Designing a minibinder for HK97 gp6

Our target is gp6, the head completion protein of Enterobacteria phage HK97. Here is its sequence: MAIDVLDVISLSLFKQQIEFEEDDRDELITLYAQAAFDYCMRWCDEPAWKVAADIPAAVKGAVLLVFADMFEHRTAQSEVQLYENAAAERMMFIHRNWRGKAESEEGS

We start from a helical minibinder of 91 residues: SRPDKVMKRFERAADEFGKALLALDADPKNKKARRAAEKYAQVAEDLYEEAKALYEEVKGGPLGKEAKLAVKQVANGLKHVRKYLKQIRAQ

This is the structural model for those sequences.
């Protein structure tokens, strides 16, 4: 089941994160919000998170940090961010599923 | 099983290390948190060696596949522990 990023964090809060009050970039902001959320979900790799309410507060904070990075340094527009955000990763560290991905080379 | 116990101990060490990271983010001068980060990073290192030794011991038997997976899972997690321990030590 796919979790909608705007059910987790309001569009208004994303706009506050980058200090933008106008409505003429909502579609673009939503794109980066979804990309940041997808990055953090992939990083934590936690299958127990089924609905928006399952997402820990620290992970929501990490999403906002990654979003701000992606928006400020948008070089490939809608592409998944390739830059590391150490602060966001530290916030997510205790929520990472250590039995999840064992890297892409693991076949089982 | 023995591989599952190694993973449970790694998960606990990673959890304690992560709590130490958060405490250091809040207060970089927290010496107790710094010692906890060092301690549990070393526990994670020791568990990696233990996982590898366990795999070598059981790789021909019924636990071999599970032990090999544990080695990969611990190695992956330890990569992250080492990254952030290096950052802690740079302060």
């Amino acid at each position: 089941m796919a979790i909608d990023v705007l059910d987790v964090i309001s569009l208004s809060l994303f706009k506050q994160q980058i200090e933008f009050e106008e409505d003429d970039r909502d579609e673009l902001i939503t794109l980066y919000a979804q990309a940041a959320f997808d990055y953090c979900m992939r990083w934590c790799d936690e299958p127990a998170w089924k609905v928006a309410a399952d997402i820990p507060a620290a992970v929501k904070g990490a999403v906002l940090l990654v979003f701000a990075d992606m928006f400020e340094h948008r070089t490939a527009q809608s592409e998944v961010q390739l830059y590391e955000n150490a602060a966001a990763e530290r916030m997510m560290f205790i929520h990472r599923n250590w039995r999840g991905k064992a890297e892409s080379e693991e076949g089982s | 099983s023995r591989p599952d116990k190694v993973m449970k101990r790694f998960e606990r060490a990673a959890d304690e290390f992560g709590k130490a990271l958060l405490a250091l983010d809040a207060d970089p001068k927290n010496k107790k948190a710094r010692r906890a980060a060092e301690k549990y990073a070393q526990v994670a290192e020791d568990l990696y060696e233990e996982a590898k030794a366990l795999y070598e011991e059981v790789k021909g038997g019924p636990l071999g596949k599970e032990a090999k997976l544990a080695v990969k899972q611990v190695a992956n997690g330890l990569k992250h522990v080492r990254k952030y321990l290096k950052q802690i030590r740079a302060q």

The site on gp6 runs roughly from Ala86 to Gly100, along a helix and into a loop, and takes in Trp43. The binder faces it with its first and third helices. Every residue we change is the binder's, and everything it is said to touch is the target's. All structures and outcomes come from computation, not experiment.

We begin with Asp15 to Lys and Leu22 to Val, both in the first helix. Leu22 rests against the target's Ile94, which Asp15 only grazes. This mutant should bind less avidly than the starting design, so we drop it. It has no reliable pose, though the shorter valine may reach Ile94 poorly.

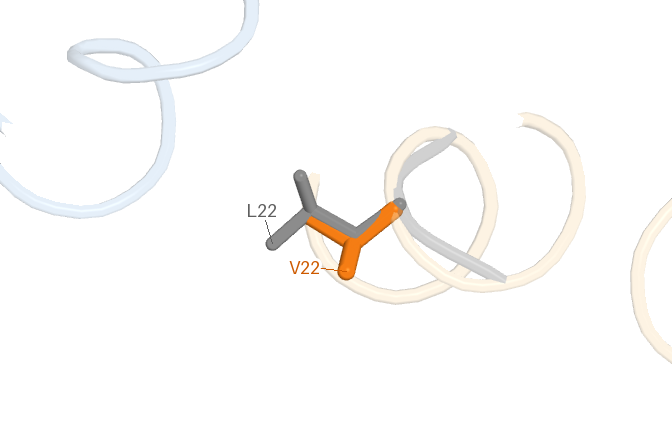
Leu22 to Val, with the old binder laid onto the new pose, the old side chain gray and the new orange; target residues, otherwise blue, are too distant to draw. Each close-up shows one of several predicted models, with close polar atoms joined by dashes; only those that persist from model to model count as bonds in the text.

Next come Ala36 to Lys in the second helix and Ala67 to Gly in the third. Neither alanine keeps contact with gp6. With these changes, the binder may well bind less avidly, by prediction. The new residues also miss the target, and scattered shifts elsewhere offer no clear explanation.

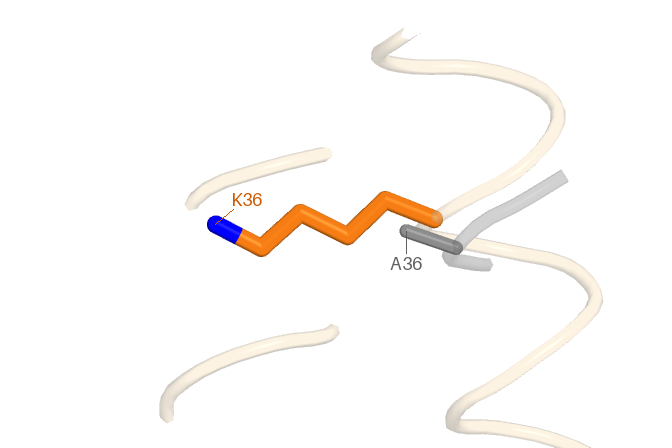
Ala36 to Lys, with no target residue near enough to draw.

Now take Phe17 to Leu and Lys72 to His. Phe17 lies against the target's Phe93, while Lys72, in the third helix, brushes its tail. Should the binder carry both, its predicted affinity will fall. His72 still brushes the tail and Leu17 still meets Phe93, but the binder's Leu21 loses Phe93 and its His80 loses Trp98. Perhaps the larger ring supports the surrounding packing.

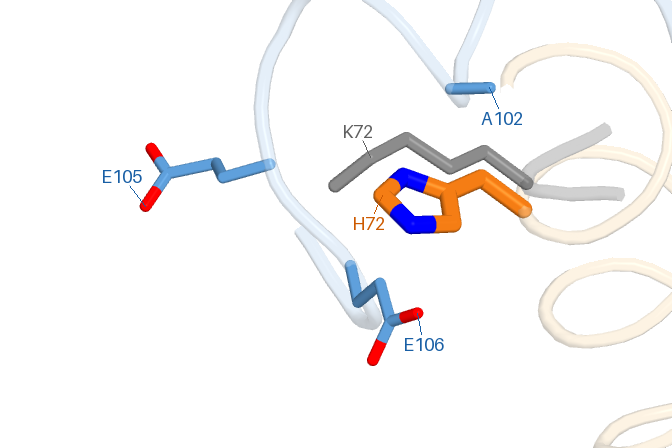
Lys72 to His, with target residues Ala102, Glu105 and Glu106.

Consider Phe17 to Val, Gly18 to Met and Asn76 to Arg. Phe17 meets Phe93, Gly18 skims Phe93 and Ile94, and Asn76 hydrogen-bonds to Arg96 from the third helix. This mutant should bind far less avidly than the working design. Its placement is uncertain, but methionine may crowd a spot where glycine leaves room.

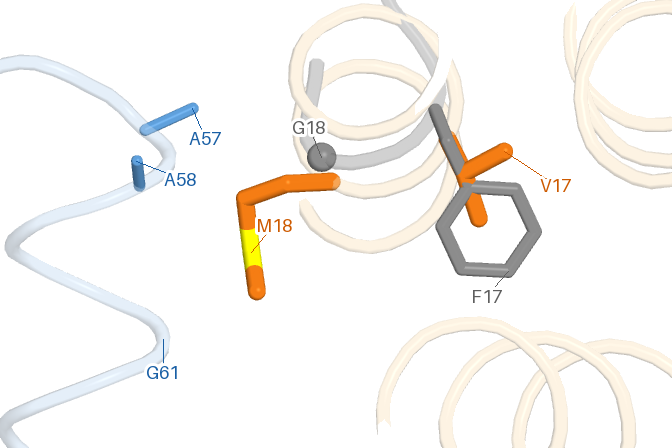
Gly18 to Met and Phe17 to Val, with the old binder laid onto the new pose, and target residues Ala57, Ala58 and Gly61.

Asn76 to Arg returns with Leu22 to Trp and His80 to Phe. Asn76 bonds to Arg96, Leu22 touches Ile94, and His80 sits among Trp43, Arg96 and Trp98. With these changes, the modelled binder may well bind just as before, and we leave them behind. Phe80 keeps the histidine's partners, and Trp22 adds Ala58 and backbone hydrogen bonds. Arg76 bonds to the backbone of Gly100 but lies near the positive Arg96 and Lys101, so repulsion may offset any gains.

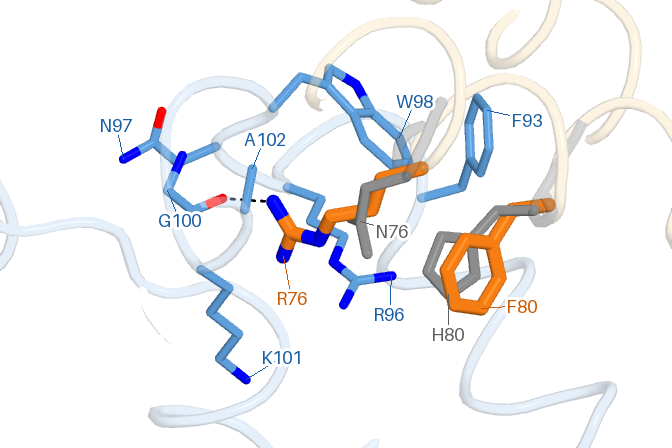
Asn76 to Arg and His80 to Phe, with target residues including Arg96, Trp98, Gly100 and Lys101.

We turn to Glu11 to Thr, Ala14 to Asn and Lys79 to Arg. Glu11 and Ala14 touch Trp98 from the first helix, Glu11 forms a salt bridge with Arg99, and Lys79 has no regular partner. Should the binder carry these, its computed affinity will fall. No dependable pose emerges; removing the charge and putting a polar amide beside Trp98 could both cost something.

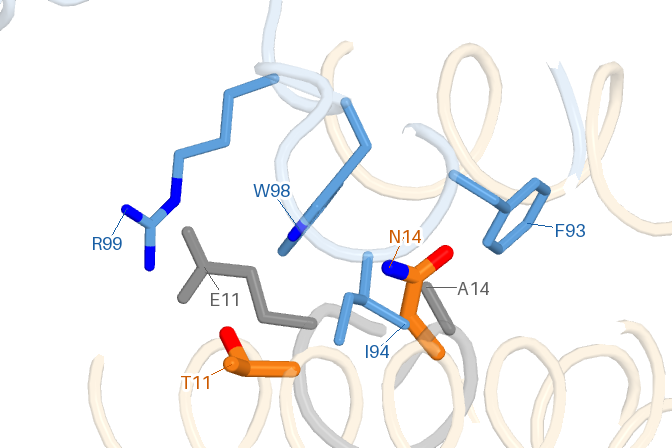
Glu11 to Thr and Ala14 to Asn, with target residues Phe93, Ile94, Trp98 and Arg99.

The next mutant has Gly18 to Leu, Leu21 to Met and Asn76 to Asp. Gly18 skims Phe93 and Ile94, Leu21 leans on Phe93, and Asn76 bonds to Arg96. It should bind far less avidly than the working design. Its contacts are unresolved, but we can again suspect bulk at position 18.

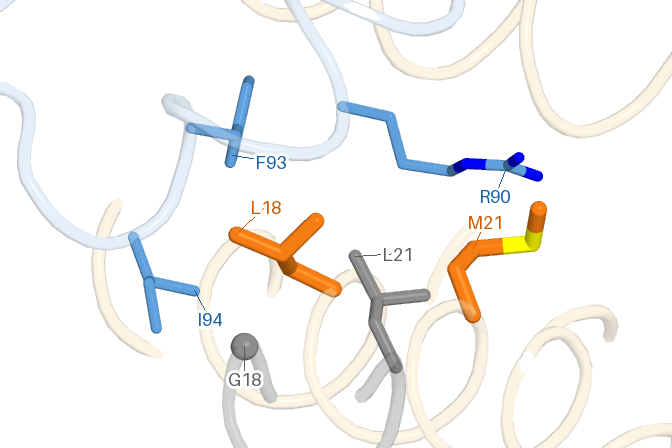
Gly18 to Leu and Leu21 to Met, with target residues Arg90, Phe93 and Ile94.

Now we pair Lys19 to Glu with Gln73 to Trp. Lys19 grazes Ile94, while Gln73, in the third helix, lies along Arg99 and hydrogen-bonds to its backbone. With this pair, the modelled binder may well bind far less avidly. Without a trustworthy pose, the contacts cannot tell us why.

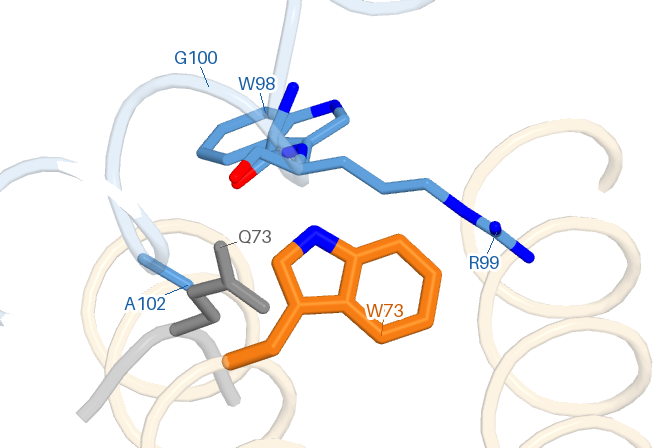
Gln73 to Trp, with target residues Trp98, Arg99, Gly100 and Ala102.

Along the third helix, we try Leu69 to Tyr and Lys83 to Phe. Leu69 has no lasting contact, while Lys83 forms salt bridges with the target's Glu84 and Glu89. Should the binder carry both, its predicted affinity will fall sharply. The pose is doubtful. Phenylalanine cannot form those bridges, but either change could be responsible.

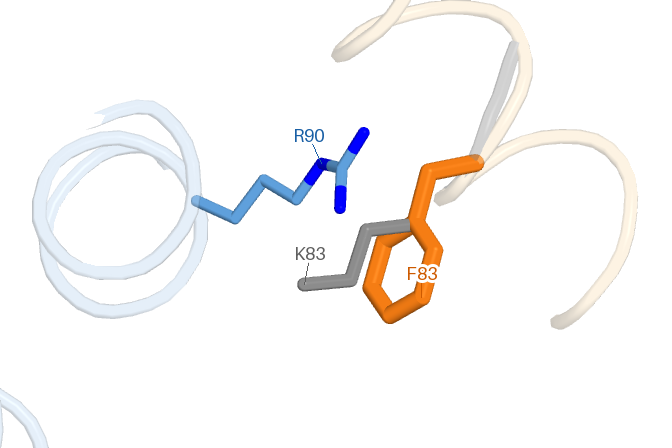
Lys83 to Phe, with the old binder laid onto the new pose, and target residue Arg90.

Then come Lys8 to Asp and Leu69 to Arg. Lys8 just reaches Arg99 from the first helix, and Leu69 has no settled partner. This mutant should bind less avidly than the working design. It too cannot be placed reliably, hinting that Leu69 matters in a way its contacts do not reveal.

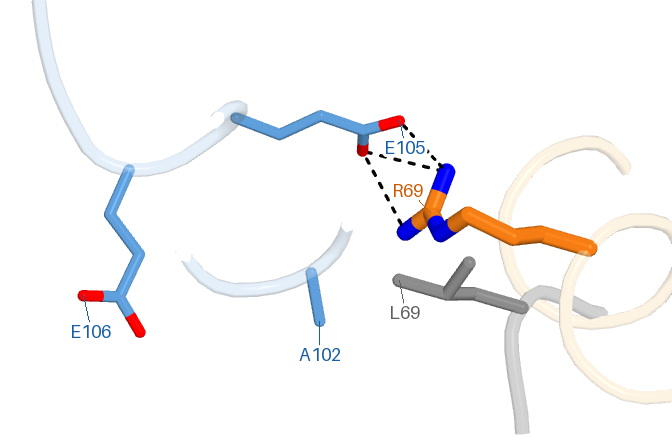
Leu69 to Arg, with target residues Ala102, Glu105 and Glu106.

Ala67 to Gly reappears, now with Lys72 to Arg. Ala67 holds no contact, and Lys72 brushes Ala102, Glu105 and Glu106. With these changes, the modelled binder may well bind just as before, so the starting sequence remains our working design. Neither new residue engages gp6 steadily. The binder's Lys79 gains a salt bridge to Glu106 while its Asp25 loses packing against Arg90, possibly an even trade.

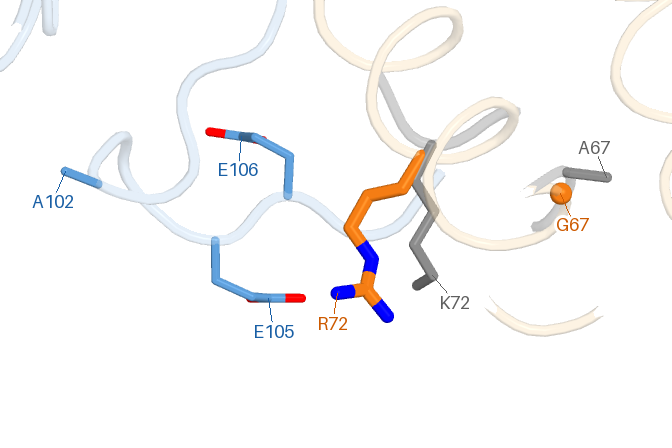
Lys72 to Arg and Ala67 to Gly, with target residues Ala102, Glu105 and Glu106.

Next we combine Asp15 to Lys, Gln73 to Trp and Tyr84 to His. Asp15 grazes Ile94 and Gln73 holds Arg99. Tyr84, late in the third helix, touches Ala86, Arg90 and Phe93 and hydrogen-bonds to Glu89. Should the binder carry all three, its predicted affinity will rise, and this becomes the working design. His84 keeps the tyrosine's partners, Trp73 lies on Arg99 and Gly100, and Lys15 grazes Ile94. The binder's His80 and Val81 now reach Phe93, perhaps because the smaller ring lets the helix settle closer. The other two changes appeared in poorer mutants, which points toward histidine without isolating it.

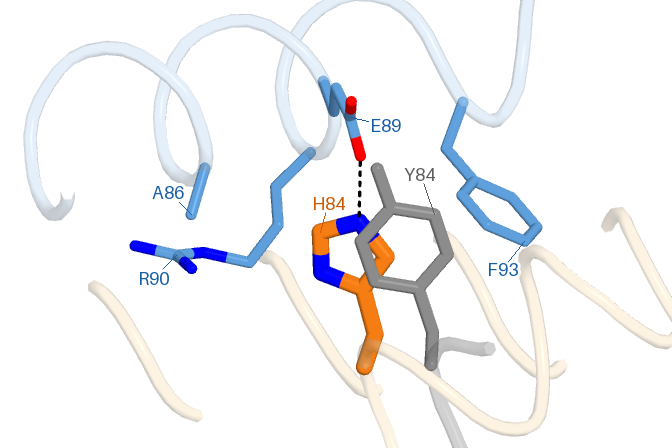
Tyr84 to His, with target residues Ala86, Glu89, Arg90 and Phe93.

From there we try Met7 to Gln, Gly18 to Trp and His84 to Phe. Met7 rests on Arg99, Gly18 skims Phe93 and Ile94, and His84 has the contacts just described. This mutant should bind far less avidly than the working design. No convincing pose appears. Phenylalanine cannot hydrogen-bond to Glu89, and position 18 may once more be overfilled.

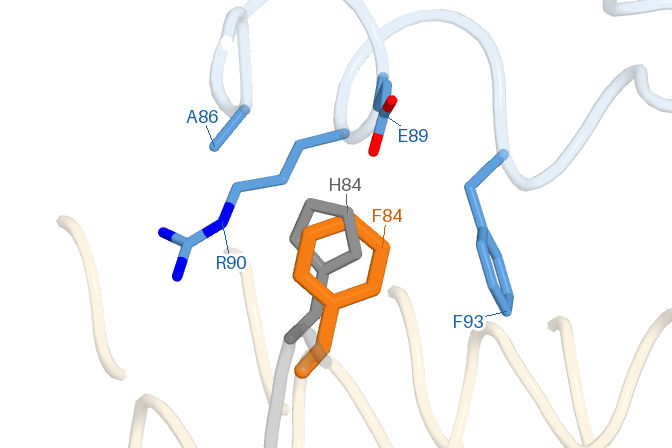
His84 to Phe, with target residues Ala86, Glu89, Arg90 and Phe93.

Near the ends of the chain, we make Lys5 to Ala and Gln87 to Met. Lys5 has no regular partner, and Gln87 lightly touches Ala86 and Arg90. With these changes, the modelled binder may well bind more avidly, and we keep both. Ala5 stays off the interface, and the binder's Trp73 loses Gly100. Met87 settles against Ala86, plausibly because a nonpolar chain suits that methyl group better than an amide does.

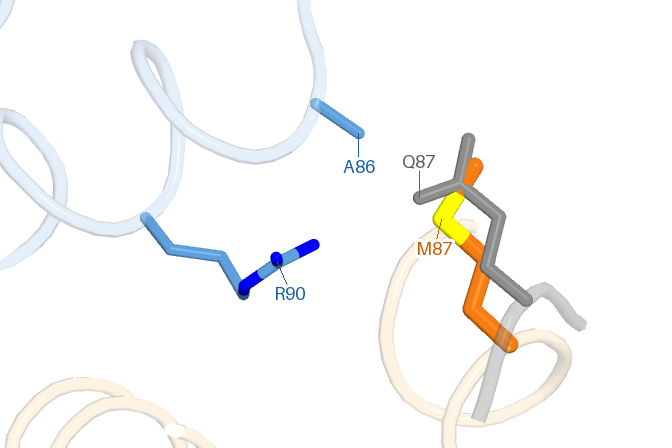
Gln87 to Met, with target residues Ala86 and Arg90.

Now take Lys15 to Val and Lys83 to Tyr. Lys15 grazes Ile94, and Lys83 bridges to the target's Glu84 and Glu89. Should the binder carry both, its expected affinity will hold about steady, so neither is kept. Val15 still grazes Ile94, and Tyr83 leans on Ala86. That packing, with new polar contacts from the binder's Lys72, Trp73 and Asn76, may make up for the lost bridges.

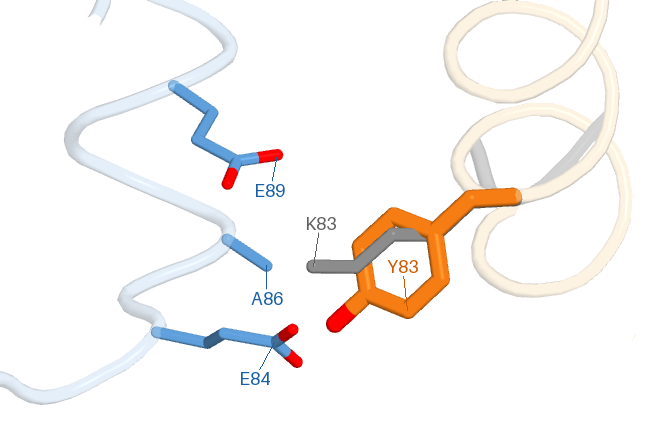
Lys83 to Tyr, with target residues Glu84, Ala86 and Glu89.

Consider Pro62 to Gly and Trp73 to Gln. Pro62 sits in a loop with no steady partner, while Trp73 at this stage touches Arg99 and Ala102 and bonds to the backbone of Arg99. This mutant should bind slightly more avidly than the working design, and we adopt it. Gln73 bonds to the backbone of Asn97 and lies against Arg99 and Gly100. The binder's Lys15 gains Trp98, though its Glu11 loses the bridge to Arg99 and its Lys8 brings a like charge near that arginine. A slim amide may suit the target's loop, but Gly62, still without contacts, could contribute indirectly.

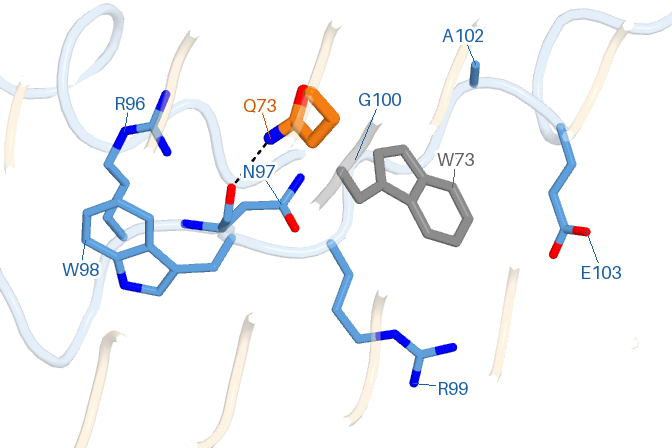
Trp73 to Gln, with target residues including Asn97, Arg99, Gly100 and Ala102.

That is our best design, predicted to bind far more avidly than the start, with a confidently modelled interface. It carries Lys5 to Ala, Asp15 to Lys, Pro62 to Gly, Tyr84 to His and Gln87 to Met: SRPDAVMKRFERAAKEFGKALLALDADPKNKKARRAAEKYAQVAEDLYEEAKALYEEVKGGGLGKEAKLAVKQVANGLKHVRKHLKMIRAQ

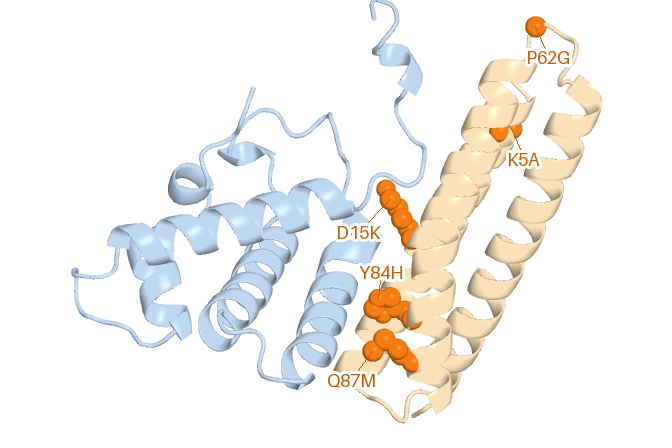
The final complex, with the target pale blue, the binder pale orange and side chains that differ from the start as orange spheres.

So what does gp6 want? The predictions favor nonpolar cover for its aromatic rings: the binder's Phe10 and Ala14 against Trp98, its Phe17, Leu21 and Val81 against Phe93, and a ring such as histidine at position 80 reaching both. Around these, the binder's acidic Asp4 and Asp25 pair with Arg99 and Arg90, while its Met7, Glu11 and Gln73 line Arg99. They favor a compact, hydrogen-bonding ring at binder position 84 and a nonpolar chain at 87, with lysine or tyrosine acceptable at 83.

Because the changes came in groups, the cautions are inferences. The predictions favor leaving the binder's Leu69 alone, not shrinking Phe17, and above all keeping bulky side chains out of position 18, opposite the target's Phe93 and Ile94.